Redesigning an antibody against L-2,4-diaminobutyric acid acetyltransferase

The target was L-2,4-diaminobutyric acid acetyltransferase from Acidimicrobiales, an enzyme of ectoine biosynthesis.

Target sequence: MTTTTPTSAAGPAGATGPTFRAPTASDGPAMWDLARASGLDENSPYAYVMWGEYHAGTSVVAVDDDGDLVGFVMGFRVPAAPETVFVWQVATSEACRGQGIAARLLDSLVERTGAEAVEATVTPGNDPSAALFRGLGKRHGKRVEETPLFAEDLFPGDHEAEVRFRIPVGTP

Starting antibody Fv, numbered sequentially along each chain: VH: QVQLKESGPGLVQPSQTLSLTCTVSGFSLSKSGVNWVRQATGRGLEWMGGVFDNGKTLYNSALKSRLTITRDTSKSQVFLKMHSLQSEDTATYYCARDRGDGGYDPYGMDAWGQGTTVTVSS VL: DIQMTQSPASLSASLGETVTIECRASEDVLMYLAWYQQKPGKSPQLLIYNTDDLETGVPSRFSGSGSGTQYSLKINSLQSEDVASYFCQHTLRSPTTFGGGTKLELK

The site centred on the target's E94–G100 loop and neighbouring helices, which carried A102, A103, R104, P128, L132, K138 and R139. Every structure and binding outcome here came from computation rather than experiment.

The first trial made the heavy-chain mutant L58->W/D105->L; predicted binding was greatly diminished. L58 had grazed target R97 and G98, while D105 had hydrogen-bonded to the backbone of target G98 and G100. Leucine's side chain cannot make such bonds, and tryptophan adds bulk. The mutant had no reliable pose, and either replacement could have been responsible.

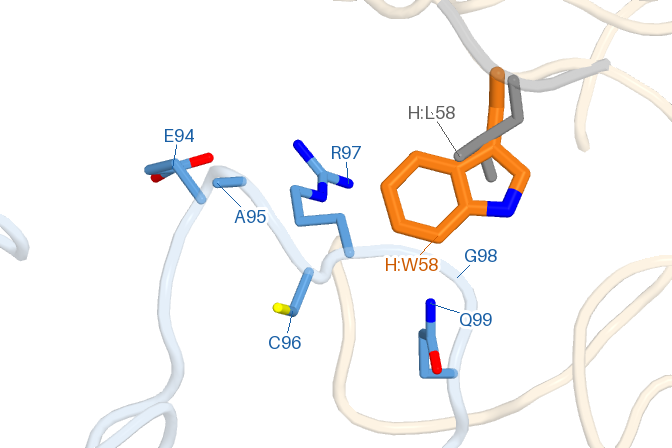
Heavy-chain L58->W overlaid on the earlier pose near target E94–Q99, with the old side chain gray, the new orange and the target blue. Only one of the repeated predictions is pictured each time, with dashes for its possible hydrogen bonds; the description keeps to bonds found in a majority of the models.

Heavy-chain G108->D likely favored complex formation, and this design became the current lead. Neither residue touched the target consistently, so contacts did not explain the gain. Aspartate, being less flexible than glycine, may have steadied CDR-H3.

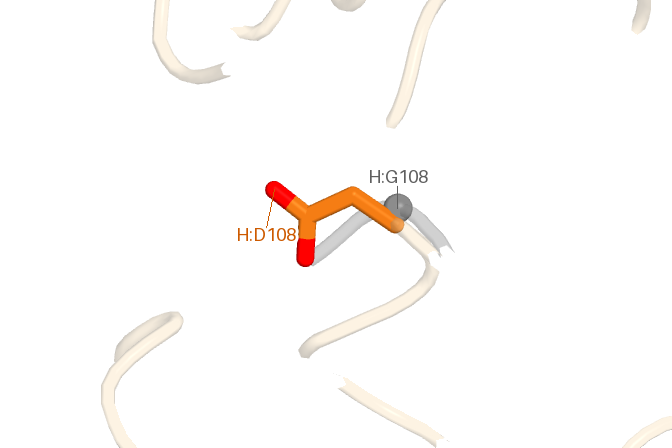
Heavy-chain G108->D, with no target residue close enough to draw.

Following heavy-chain F52->D/light-chain M31->W, predicted binding was sharply reduced. F52 in CDR-H2 had rested against target R97, and M31 in CDR-L1 against target K138 and R139. No dependable pose emerged. Losing a hydrophobic surface or crowding the helix could each have contributed.

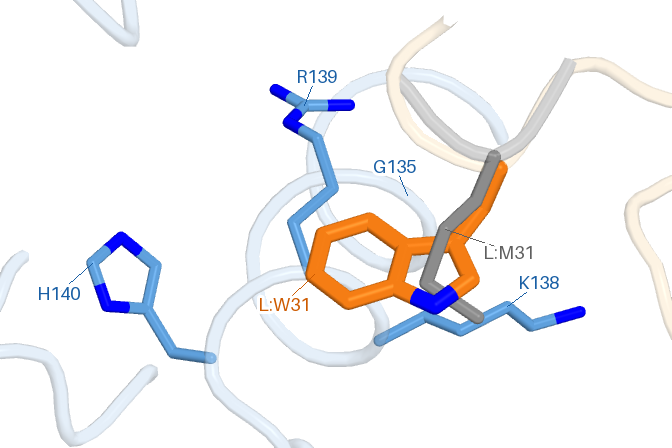
Light-chain M31->W overlaid on the earlier pose near target K138 and R139.

Next came the heavy-chain mutant F52->L; modelled binding was preserved, and the current lead stayed. Leucine lay against target R97 as phenylalanine had, suggesting that this contact did not require an aromatic ring.

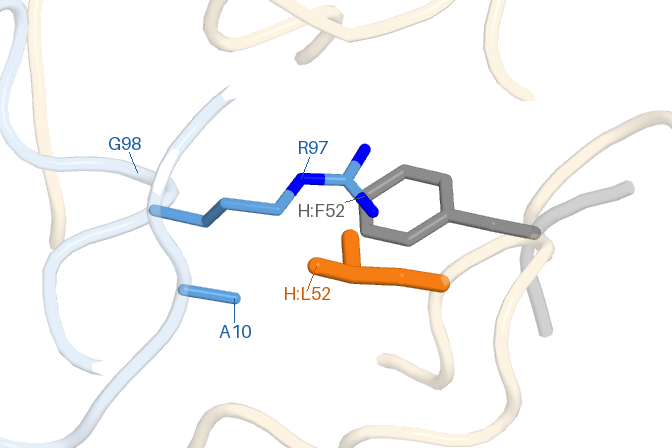
Heavy-chain F52->L beside target R97 and G98.

Heavy-chain F52->Y likely disfavored complex formation strongly. Tyrosine only brushed target R97, where phenylalanine had packed against it. The sole difference was a hydroxyl, so the position may have been intolerant of extra length or polarity.

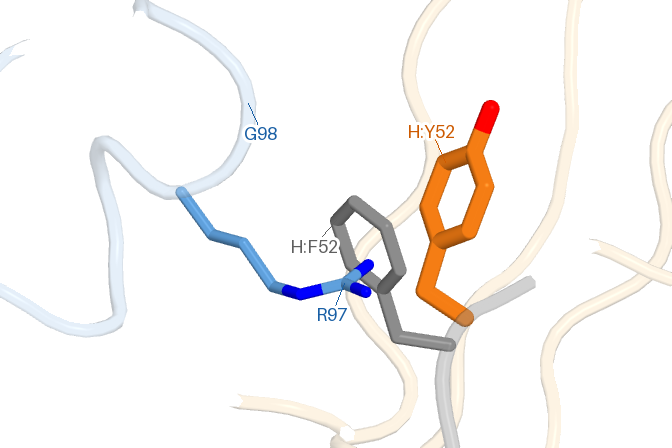
Heavy-chain F52->Y beside target R97 and G98.

Following heavy-chain Y104->L/Y107->G, computed binding fell steeply. In CDR-H3, Y104 had covered target A102, P128 and L132, while Y107 had packed against target G98 and hydrogen-bonded to its backbone. Neither smaller residue kept a steady contact, the pose shifted, and heavy-chain F52 left target R97. One or both tyrosines probably anchored the antibody.

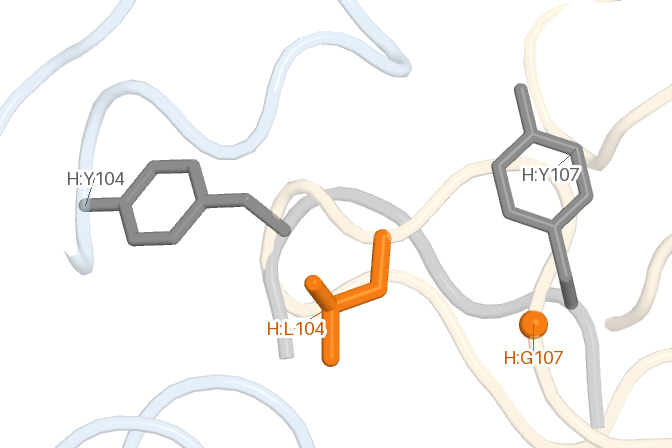
Heavy-chain Y104->L/Y107->G, with the old binder overlaid on the new pose and no target residue close enough to draw.

In the heavy-chain mutant G103->V, predicted binding was essentially preserved. Glycine had skimmed target P128 and A131; valine skimmed R97 and P128. Heavy-chain F52 gained contact with target G98, and heavy-chain D105 a salt bridge with target R97, but these brought no net benefit and valine was not kept.

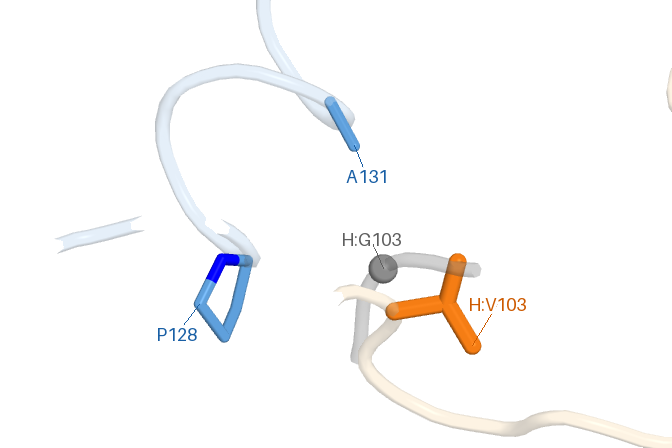
Heavy-chain G103->V near target P128 and A131.

Heavy-chain F52->L/light-chain R93->Q likely favored complex formation, and both entered the current lead. L52 still packed on target R97. In CDR-L3, Q93 retained arginine's contact with target Q99 and added a hydrogen bond to target R104. The backbone of heavy-chain G103 also bonded to target R97, and heavy-chain P106 settled against target G98. Since F52->L alone had been neutral, glutamine probably supplied the gain, perhaps by removing a positive charge near target R104.

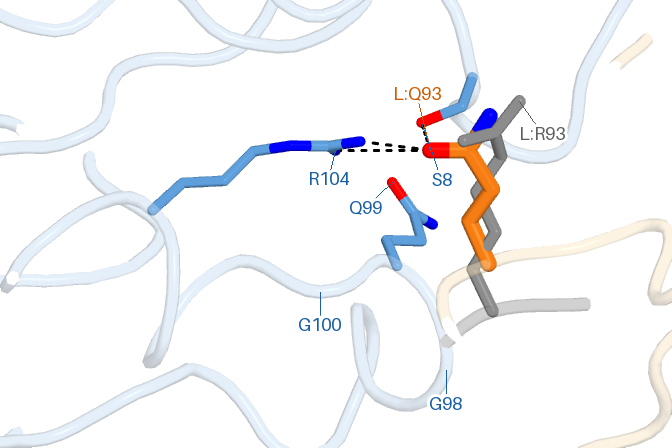
Light-chain R93->Q near target Q99, G100 and R104.

Following light-chain Q93->R/S94->D, modelled binding was reduced. Restoring arginine cost the hydrogen bond to target R104, and heavy-chain P106 lost target G98. D94 kept serine's backbone bond to target G98 and added a hydrogen bond to Q99. The decline fitted arginine being unwelcome at light-chain 93, although aspartate's effect was not isolated.

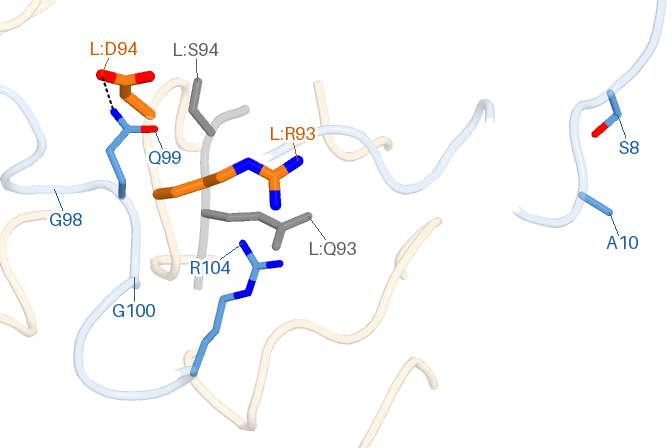
Light-chain Q93->R/S94->D near target G98, Q99 and R104.

For the light-chain mutant Y32->Q/L92->E, predicted binding was severely diminished. Y32 had packed against target A103, and L92 had shared a backbone hydrogen bond with target G100. No trustworthy pose remained. Glutamate has the same backbone groups, so the trouble may have been the loss of hydrophobic bulk at either position.

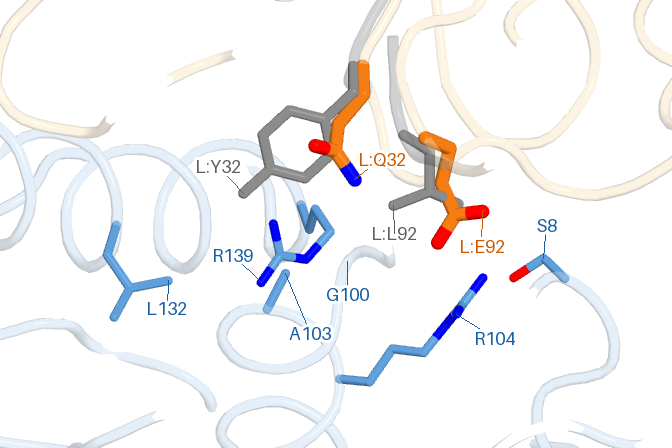
Light-chain Y32->Q/L92->E overlaid on the earlier pose near target G100, A103 and R104.

Heavy-chain Y104->R/light-chain L30->I likely disfavored complex formation. Arginine kept tyrosine's contact with target P128 but not with A102 or L132, and heavy-chain D101 lost target P128. Isoleucine met target R139 as leucine had. A charged side chain on a nonpolar patch seemed the likelier cause, though neither replacement was tried alone.

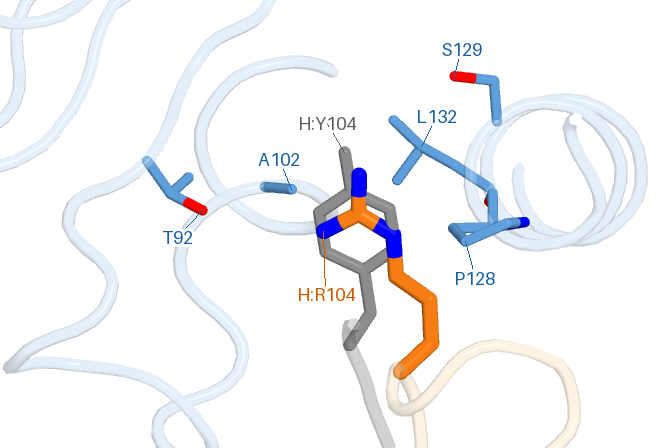
Heavy-chain Y104->R near target A102, P128 and L132.

Following heavy-chain L52->Y/D53->Q, computed binding was much reduced. Y52 did pack on target R97, but neutral Q53 gave up aspartate's salt bridge to it, and the heavy-chain G103 and P106 contacts vanished. Heavy-chain D98 instead paired with target R97, and light-chain L92 packed on target G100, without rescuing the design. Tyrosine had already fared badly here, so the lost salt bridge could not take all the blame.

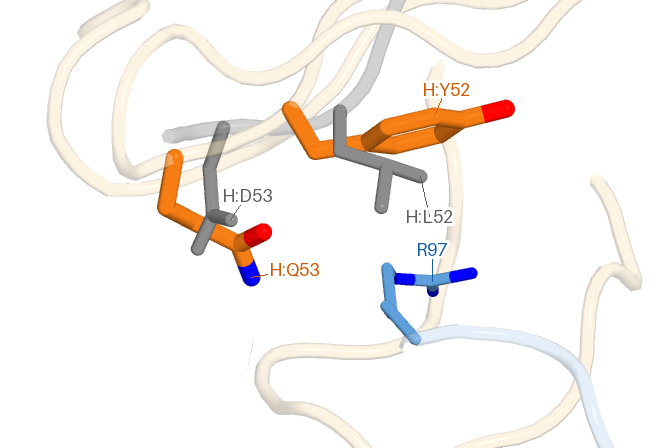
Heavy-chain L52->Y/D53->Q beside target R97.

With heavy-chain Y104->F/light-chain Q93->M, predicted binding was roughly preserved, and neither was adopted. Phenylalanine still covered target A102, P128 and L132, suggesting that the ring mattered more than the hydroxyl. Methionine kept contact with target Q99 but dropped the bond to R104. The pose shifted, separating heavy-chain P106 from target G98 and breaking light-chain L92's bond to target G100. Being uncharged may therefore have mattered more at light-chain 93 than hydrogen bonding.

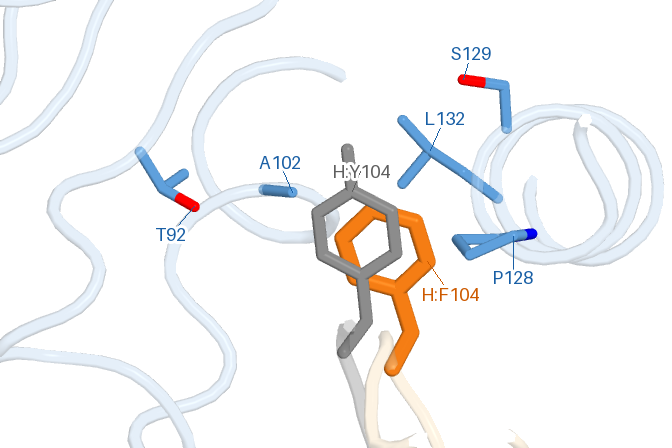
Heavy-chain Y104->F near target A102, P128 and L132.

Heavy-chain N54->S/D105->E likely favored complex formation, and both joined the current lead. Serine maintained asparagine's hydrogen bond to target E94. D105 had by then no steady target contact, whereas E105 packed against target G100 and hydrogen-bonded to its backbone. Heavy-chain D101 lost target P128, and heavy-chain G103 its bond to target R97. Glutamate's longer reach plausibly helped, but serine may have shared the credit.

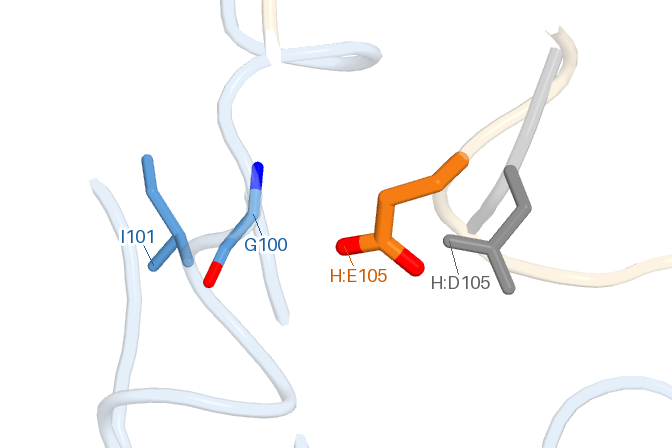
Heavy-chain D105->E beside target G100 and I101.

Following light-chain L30->S, predicted binding dropped sharply. Serine still touched target R139, and light-chain Y32 gained a hydrogen bond to it, but heavy-chain E105 and light-chain L92 both lost their bonds to target G100. Leucine's bulk may have helped seat the antibody against that loop.

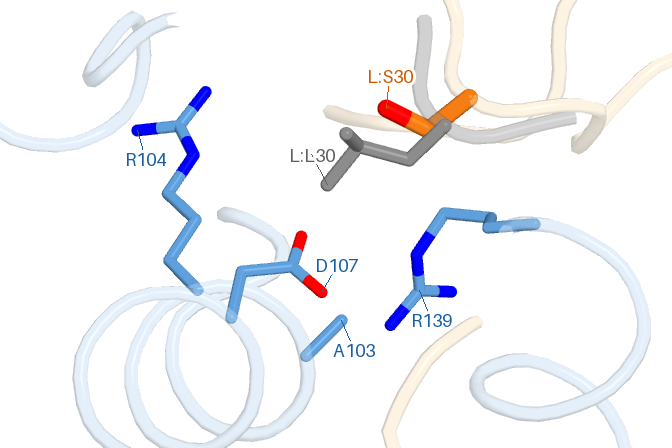
Light-chain L30->S near target A103, R104, D107 and R139.

The best design carried heavy-chain F52->L/N54->S/D105->E/G108->D and light-chain R93->Q. Its modelled interface was confident, and its predicted binding was far better than at the start.

Final sequence: VH: QVQLKESGPGLVQPSQTLSLTCTVSGFSLSKSGVNWVRQATGRGLEWMGGVLDSGKTLYNSALKSRLTITRDTSKSQVFLKMHSLQSEDTATYYCARDRGDGGYEPYDMDAWGQGTTVTVSS VL: DIQMTQSPASLSASLGETVTIECRASEDVLMYLAWYQQKPGKSPQLLIYNTDDLETGVPSRFSGSGSGTQYSLKINSLQSEDVASYFCQHTLQSPTTFGGGTKLELK

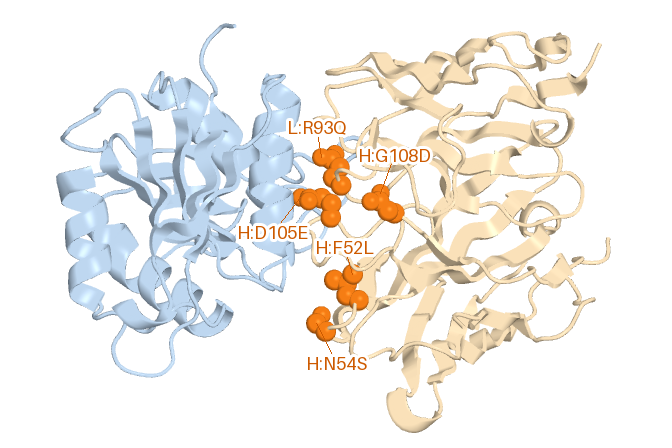
The final complex, with the target pale blue, the binder pale orange and the side chains that differ from the start as orange spheres.

The predictions favored a binder that gripped the target's E94–G100 loop, largely through its backbone. Heavy-chain K56 bonded to target A95, heavy-chain Y107 and light-chain S94 to G98, and heavy-chain E105 and light-chain L92 to G100. Target E94 took a small polar partner at heavy-chain 54, while target R97 suited leucine or phenylalanine at heavy-chain 52, with aspartate at 53. Aspartate at heavy-chain 108 helped without steady contact.

On the helices, the models favored an aromatic ring at heavy-chain 104 over target A102 and L132, an uncharged residue at light-chain 93 near target R104, and leucine at light-chain 30 against target R139. Light-chain M31 and Y32 supplied further packing, and light-chain D52 and D53 paired with target K138, although those aspartates were never varied.

The clearest things to avoid were tyrosine at heavy-chain 52 and serine at light-chain 30. Paired replacements also argued, less directly, against arginine at light-chain 93 or heavy-chain 104, removing both CDR-H3 tyrosines, and making light-chain 32 and 92 polar together.